The target is a transcriptional regulator of the Crp/Fnr family from Lactobacillales.

Target sequence: MLAQDKINDLRQFDLFKELDCQTLEQIVPYFTKRLYKRNEVVYATNTEARYFLFVLTGKVKIFRLSELGNEQIIRMIAPMEFTGELALFEGIRKAHAVAMVKSEIYLIENQQFKQLLVDYPQLSLKMIEALSQRLHASEEQSMLLSTCTAKDRLFNFICKEAELVNGHRIFYHEETKRFLAGFLGMSSETLSRSLHQLADEGKIKEQHNHQIEVFC

Starting design, a 94-residue helical minibinder: GEEEFRETAEEIDERFEAAQEKAEAGRERRRRRGYETEAEREERAELQFELFEIYLDYQAALDENDDLEDTELYQEFAARSQQRTRENIAILND

Backbone model:
Amino acid sequence: MLAQDKINDLRQFDLFKELDCQTLEQIVPYFTKRLYKRNEVVYATNTEARYFLFVLTGKVKIFRLSELGNEQIIRMIAPMEFTGELALFEGIRKAHAVAMVKSEIYLIENQQFKQLLVDYPQLSLKMIEALSQRLHASEEQSMLLSTCTAKDRLFNFICKEAELVNGHRIFYHEETKRFLAGFLGMSSETLSRSLHQLADEGKIKEQHNHQIEVFC
Amino acid sequence: GEEEFRETAEEIDERFEAAQEKAEAGRERRRRRGYETEAEREERAELQFELFEIYLDYQAALDENDDLEDTELYQEFAARSQQRTRENIAILND
């Protein structure tokens, strides 16, 4: 029963979903599911990295603290995604990971995970594909930071993330404005000023309930 | 409400002060001797983790009480906590 539950869980990840049942049965014993509470530390910078992690449910923030004490958000880890890849070979965490909500996370020892990648080359190819996509996303962010004003970065992000609801594009911001500022590479003061400017320009309309209508 | 937030802020302030005192003592020791033992490096890493936990608690306190964001109490706590975070990072990296 528990082994079948782990098989069903692992099959949901792109990395493992094409593995046959026999192979999944062989690798399941290496994975341990752990529950994290909201705001619980998943891992911290400068600590020993023993585990590679797969997020089954919830959401994990990966970030560093700048010399000014501000969060430098590297990425958010959504369900069916992995983290811990930066420390897979180095053994020391280079960033913090915190559960933003109640999260279920599968852990596997780094040494064992590297052995799986050797034993099953198709996993290595999928891992490379996933890392390539992350690299591309990071390059896009770097370009935006180097070529766009803070206001333009904010507008582009809101436009990209807005959902179409009854003919209106609505951006839902469940996280604080401070979090969003850190993600977009600006201060909270600059974020507030940029939102005001976008509203004055008619490009957004702030609504109650943490929603922003955007006119792209 | 506001009274509960004040109590939380005072507890976090005390934790920041205690952690900073340890960090300053460690920095003084490193400067005086010019080296750091393995045990002292581990102690510094543990202190970095402790400071990170305090950071998370102060951020959570701000997020859970954003209805108070216009009060002087809230704004002073946020500024003070940011400054202490900056100071401790500098001390521990020294």

The site on the target combines a loop from N39 to T47, strands carrying F63, L65, N70, E71, H96 and V98, a turn at E67 and L68, and a polar patch at T176 and R178. All structures and binding outcomes described here are computed by a predictive model, and none has been measured.

Each round makes two replacements in the running best, which is initially the starting design. Residues belong to the binder unless marked as the target's.

## Round 1

What happens with L56->V in helix 2 and I89->T in helix 3?

Prediction: The pair is predicted to be harmless, and the running best stays. Valine keeps leucine's contact with target V98 and adds target N39 and V41, while threonine gives up isoleucine's packing against target L65. Gain and loss may cancel.

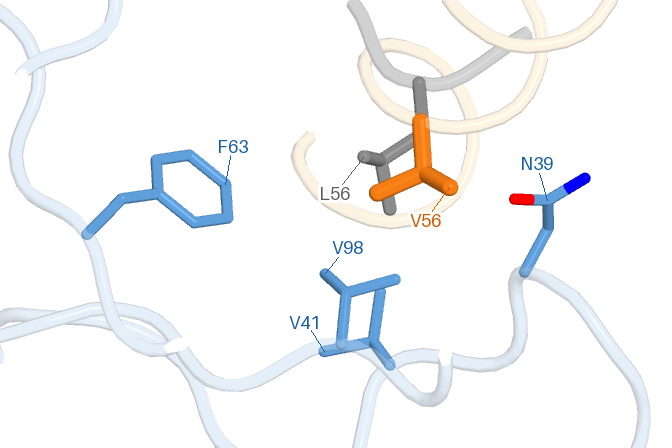
L56->V, with the old side chain in gray, the new one in orange, and target N39, V41, F63 and V98 in blue. These views use one predicted model apiece and draw its polar contacts as dashes; only those that persist from model to model count as bonds in the text.

## Round 2

How does the design respond to Q59->I in helix 2 and R86->W in helix 3?

Prediction: Predicted affinity falls. Q59 normally hydrogen-bonds to target R178, which isoleucine's side chain cannot do, and R86 rests against target L68, where tryptophan may fit poorly. The variant cannot be placed reliably, so both explanations are tentative.

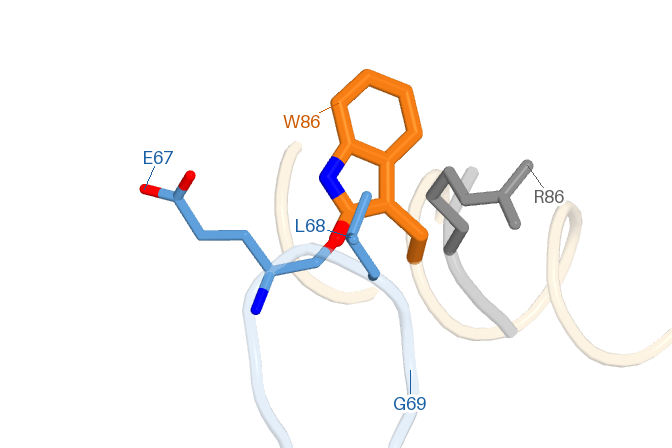
R86->W beside target E67, L68 and G69.

## Round 3

What do F49->R and Q59->K, both in helix 2, do?

Prediction: They are predicted to impair binding. No dependable model of the complex emerges, but the old contacts suggest two problems: arginine brings charge to the nonpolar target residues V41 and A44, and lysine could repel target R178.

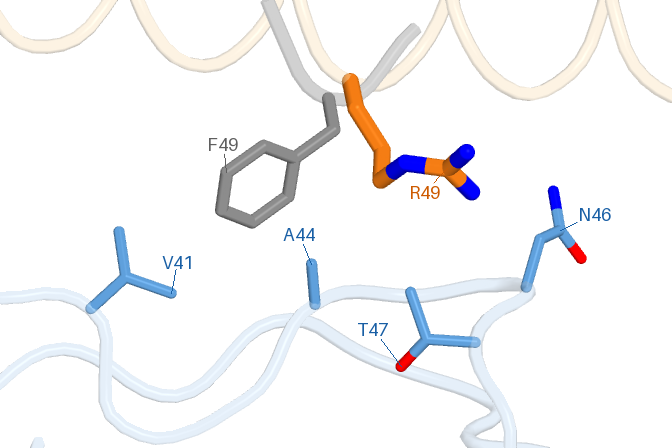
F49->R with target V41, A44, N46 and T47.

## Round 4

What follows from Q48->S in helix 2 and Q82->F in helix 3?

Prediction: The predicted effect is negative. Q48 only grazes target N46, whereas Q82 hydrogen-bonds to target N70 and the backbone of target L68. Phenylalanine cannot make those bonds, a plausible cost, although the variant's position on the target is uncertain.

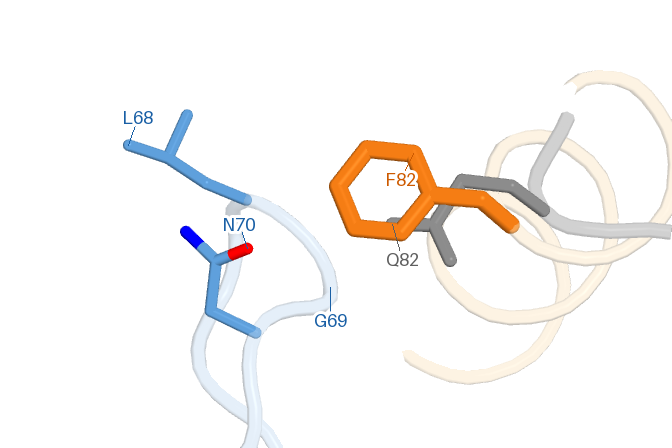
Q82->F near target L68, G69 and N70.

## Round 5

What if L56->V is paired with I89->R?

Prediction: Predicted affinity is about the same, and the pair is not kept. The binder adopts a different pose, in which V56 only brushes target V41 and position 89 no longer meets target L65. The similar outcome therefore says little about how arginine suits the original site.

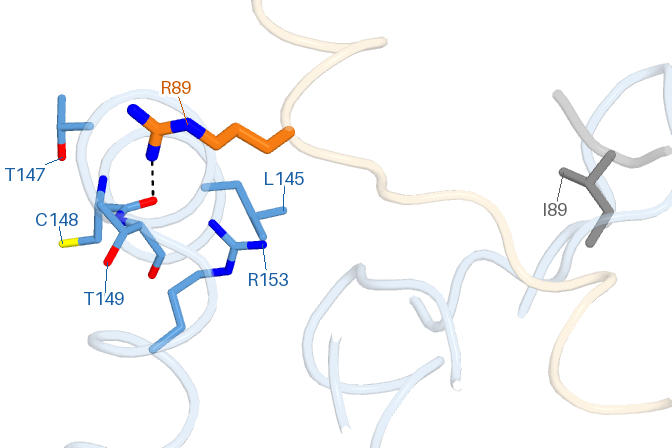
I89->R, with the old binder laid onto the new pose, near target L145, T147, C148, T149 and R153.

## Round 6

How do Q82->L and R86->E in helix 3 fare?

Prediction: They are predicted to be very harmful. Leucine cannot reproduce glutamine's hydrogen bonds to target L68 and N70, and glutamate puts negative charge near target E67. Either could matter, but there is no trustworthy pose to check against.

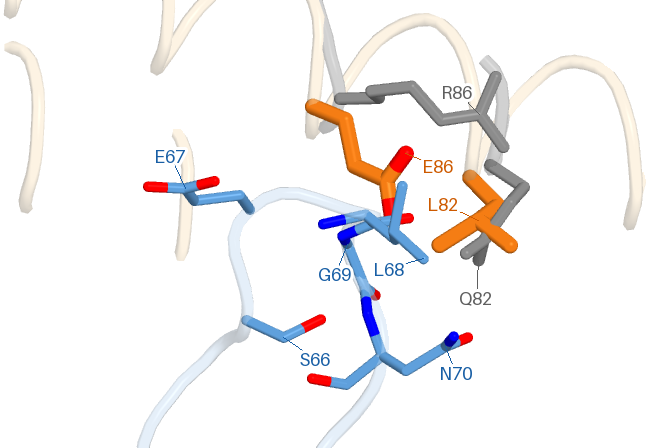
Q82->L and R86->E, with the variant laid onto the earlier design's pose, beside target S66 through N70.

## Round 7

What comes of E53->Q together with L56->V in helix 2?

Prediction: Predicted affinity rises sharply, and this variant becomes the running best. E53 has no stable partner, but Q53 hydrogen-bonds to the backbone of target N39 and V41 and packs against the latter. V56 touches target N39 as well as target V98.

Unlike glutamate, glutamine can donate hydrogen bonds as well as accept them, which probably suits this exposed backbone. Neither replacement is tested alone, so the credit belongs to the pair.

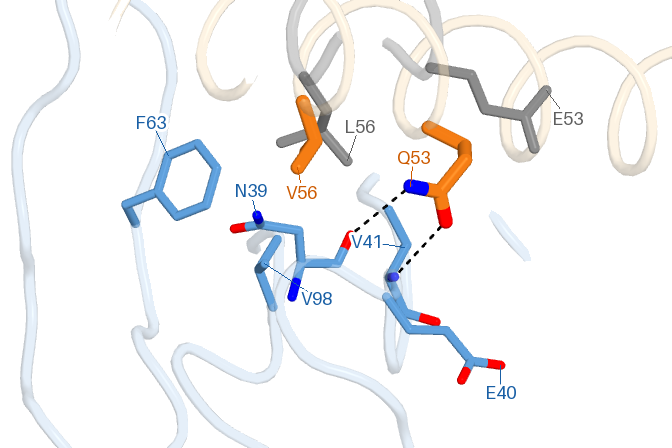
L56->V and E53->Q with target N39, E40, V41, F63 and V98.

## Round 8

What is the effect of V56->A and D57->A in helix 2?

Prediction: The pair is predicted to impair binding. A56 loses valine's packing against target N39 and V98, and A57 gives up a faint contact with target N39. Q53 also loses both backbone hydrogen bonds, suggesting that its neighbours help hold it in place.

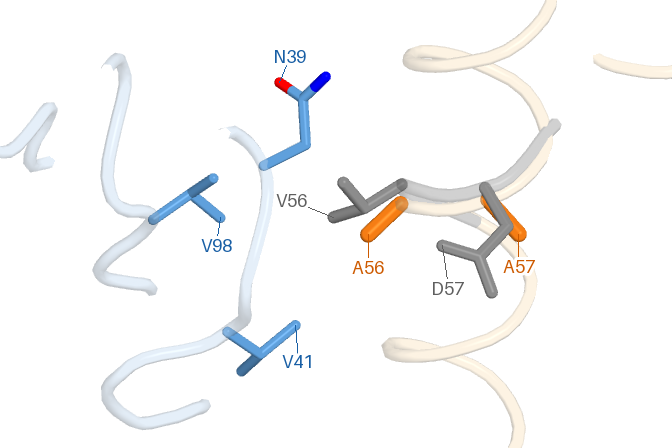
V56->A and D57->A facing target N39, V41 and V98.

## Round 9

How does the running best take F49->V and Q59->E?

Prediction: The predicted effect is neutral, and neither is carried forward. The smaller V49 hardly reaches target V41, while E59 turns a hydrogen bond with target R178 into a salt bridge. Charge pairing may make up for the lost packing.

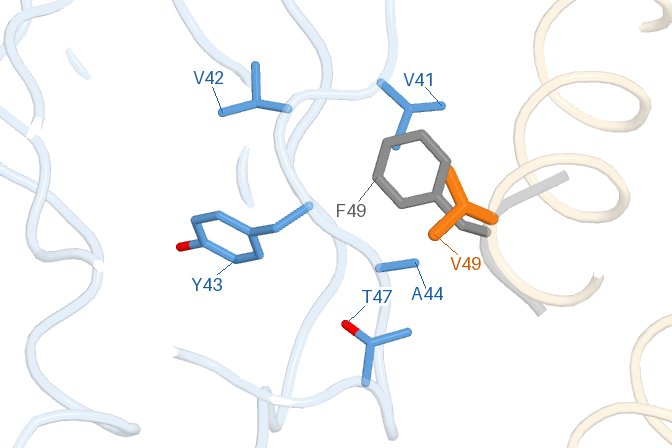
F49->V alongside target V41, V42, Y43, A44 and T47.

## Round 10

What about F49->M with E64->R, also in helix 2?

Prediction: These are predicted to be harmless, without displacing the running best. Flexible methionine spreads over target V41, Y43, A44 and T47, where phenylalanine meets only the first. R64 loses glutamate's glancing contacts with target R38 and N39. Touching more of the loop brings no evident net gain.

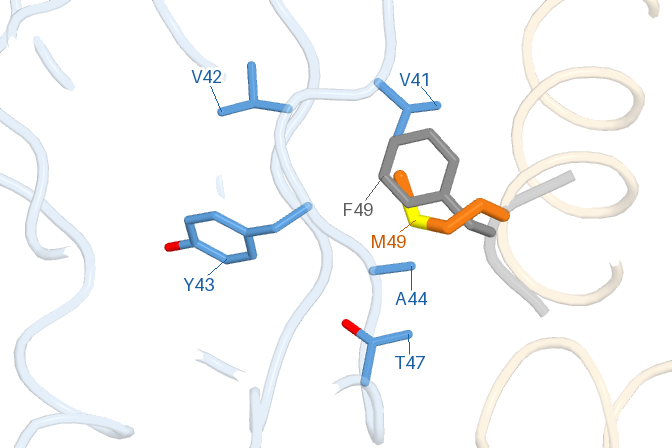
F49->M against target V41, V42, Y43, A44 and T47.

## Round 11

Where do Q53->E and Q59->L lead?

Prediction: Predicted affinity falls steeply. The pair removes two hydrogen-bonding amides, one facing the backbone of target N39 and V41 and the other facing target R178. Losing both anchors is a likely cause, though the variant has no reliable pose and their shares cannot be separated.

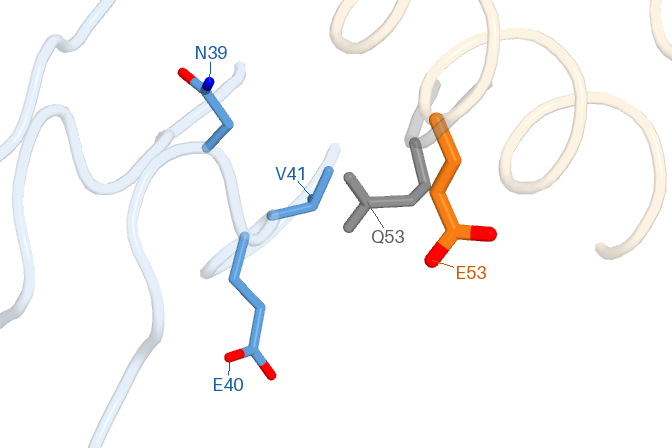
Q53->E next to target N39, E40 and V41.

## Round 12

What do V56->Q and D63->Q in helix 2 bring?

Prediction: Their predicted effect is negative. Q56 still lies against target N39 and V98, and Q63 still meets target T176, but the salt bridge to target R178 is gone. That points toward the lost charge, although a polar side chain at 56 may contribute.

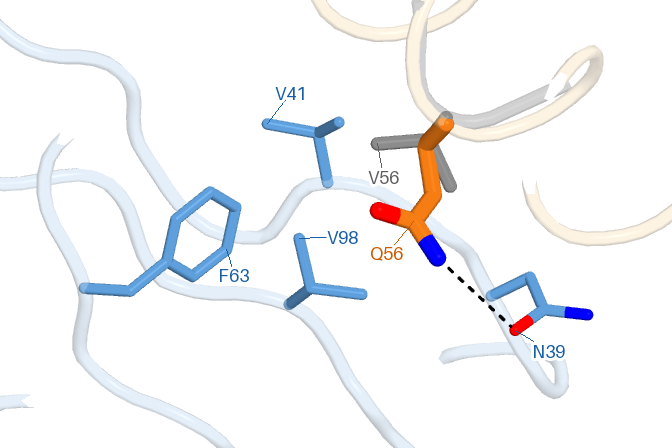
V56->Q among target N39, V41, F63 and V98.

## Round 13

How do the helix 2 neighbours Y55->L and V56->N behave?

Prediction: They are predicted to be harmful. Tyrosine lies across target F63, L65 and E71 and hydrogen-bonds to the last, while leucine keeps none of these contacts. N56 gains a hydrogen bond to the backbone of target N39, apparently too little to compensate.

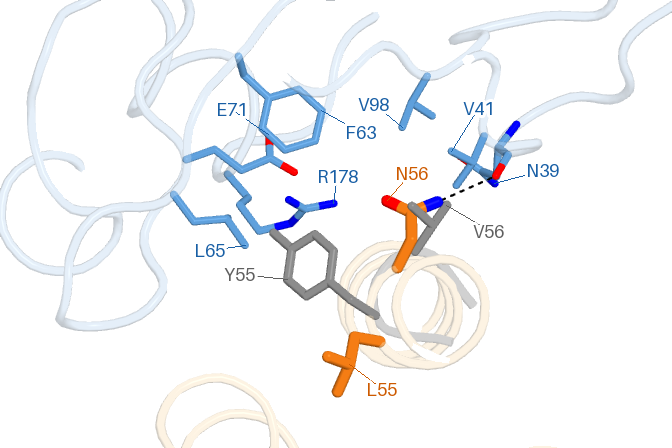
V56->N and Y55->L with target N39, V41, F63, L65, E71, V98 and R178.

## Round 14

What results from A19->L in helix 1 and F52->A in helix 2?

Prediction: The pair is predicted to improve binding greatly and joins the running best. F52 contacts target A44 and H96, whereas A52 contacts target V41 and H96. Nearby, A45, Q48 and F49 gain packing against target T47, N46 and A44, respectively.

Removing the bulky ring may let helix 2 settle against the target loop. Position 19 has no lasting target contact before or after, but leucine could support the binder's fold, so the gain cannot be assigned to either alone.

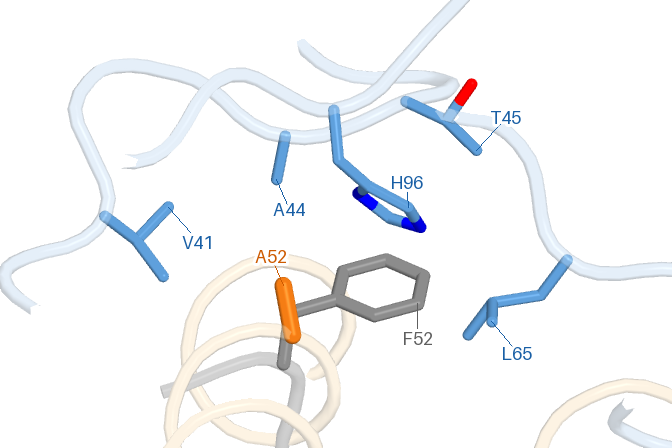
F52->A amid target V41, A44, T45, L65 and H96.

## Round 15

What happens with A52->V and, in helix 3, Q75->R?

Prediction: Predicted affinity holds level, and the running best stands. Valine adds a contact with target A44, but Q48 and N93 lose theirs with target N46, and V56 loses target F63. Position 75 stays clear of the target. A modest increase in size at 52 seems tolerable.

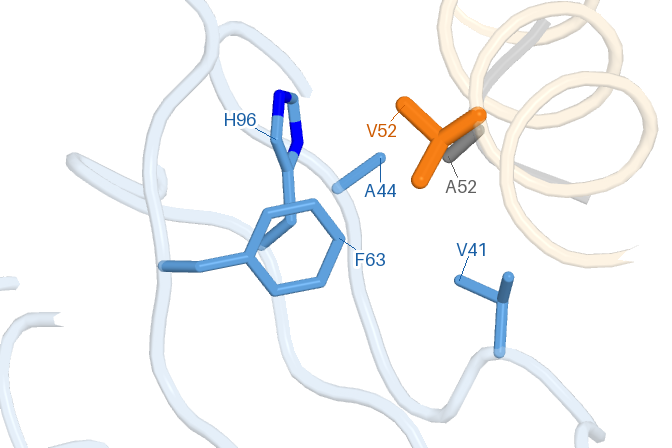
A52->V with target V41, A44, F63 and H96.

## Round 16

How does F49->M fare alongside Q59->Y?

Prediction: The combination is predicted to impair binding. Methionine keeps the contacts with target V41, Y43 and A44, while tyrosine leans on target R178 without glutamine's hydrogen bond. Since methionine is tolerated in round 10, tyrosine is the likelier cause.

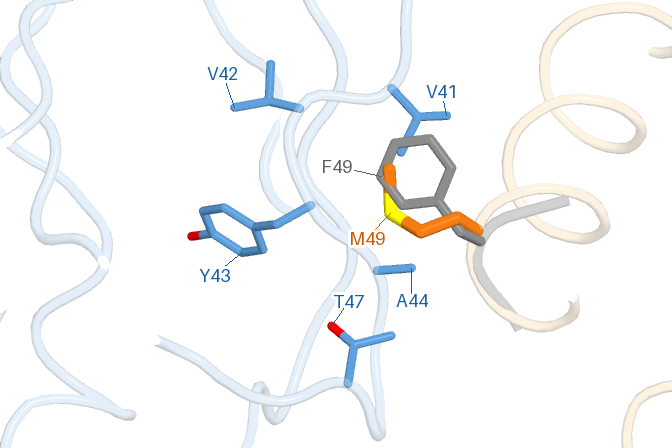
F49->M beside target V41, V42, Y43, A44 and T47.

## Round 17

What do Q48->F in helix 2 and N93->E in helix 3 do?

Prediction: The predicted effect is neutral, and the pair is set aside. Phenylalanine rests on target N46 as glutamine does, while E93 trades a hydrogen bond to that residue for a light touch. This edge of the interface appears permissive.

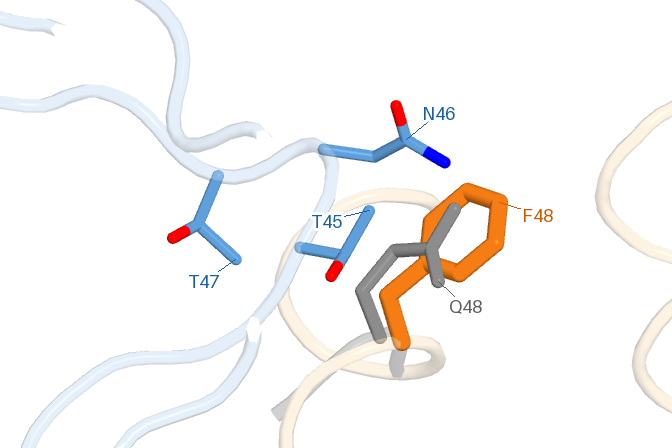
Q48->F near target T45, N46 and T47.

## Round 18

What follows from V56->Y and R86->K?

Prediction: They are predicted to impair binding severely. Y56 keeps target N39 and V98 but exchanges target F63 for target M100, and K86 keeps target L68 but loses target E67. The ring may be too large for this spot, though the contacts alone do not explain so big a drop.

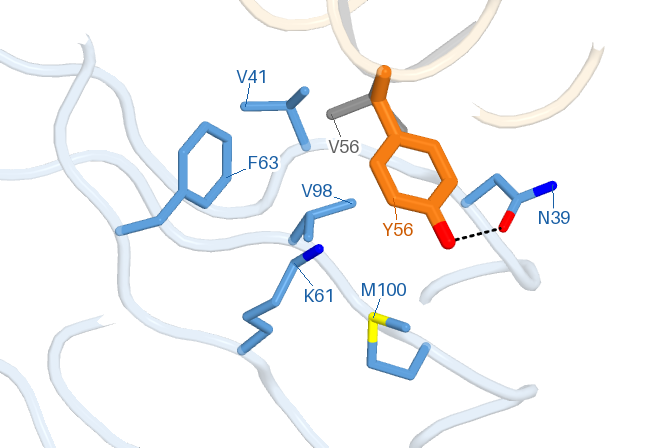
V56->Y among target N39, V41, K61, F63, V98 and M100.

## The overall best

The design from round 14 ranks highest, with predicted binding far better than the start. It carries A19->L, F52->A, E53->Q and L56->V.

Final sequence: GEEEFRETAEEIDERFEALQEKAEAGRERRRRRGYETEAEREERAELQFELAQIYVDYQAALDENDDLEDTELYQEFAARSQQRTRENIAILND

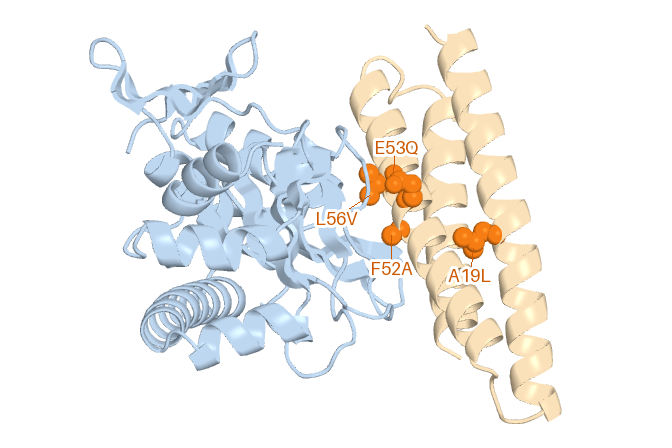
The whole final complex, with the target in pale blue, the binder in pale orange, and side chains that differ from the start as orange spheres.

## What does this target want from a binder?

The predictions favor an interface carried by helix 2, though paired replacements make each preference an inference. Against the target's N39 to T47 loop, they favor a small residue at 52, glutamine at 53 to bond with the backbone, and a nonpolar side chain at 49. Over the strands, they favor tyrosine at 55 and a compact nonpolar residue such as valine at 56. Target R178 is best met by glutamine or glutamate at 59 and aspartate at 63. In helix 3, Q82 and R86 suit the turn around target L68, while 89 and 93 seem more forgiving.

The predictions argue against a bulky ring at 52 or 56, alanine at 56, negative charge at 53 or 86, and positive charge at 49 or 59. They also disfavor giving up the hydrogen bonds at 55, 59 and 82 or the salt bridge at 63.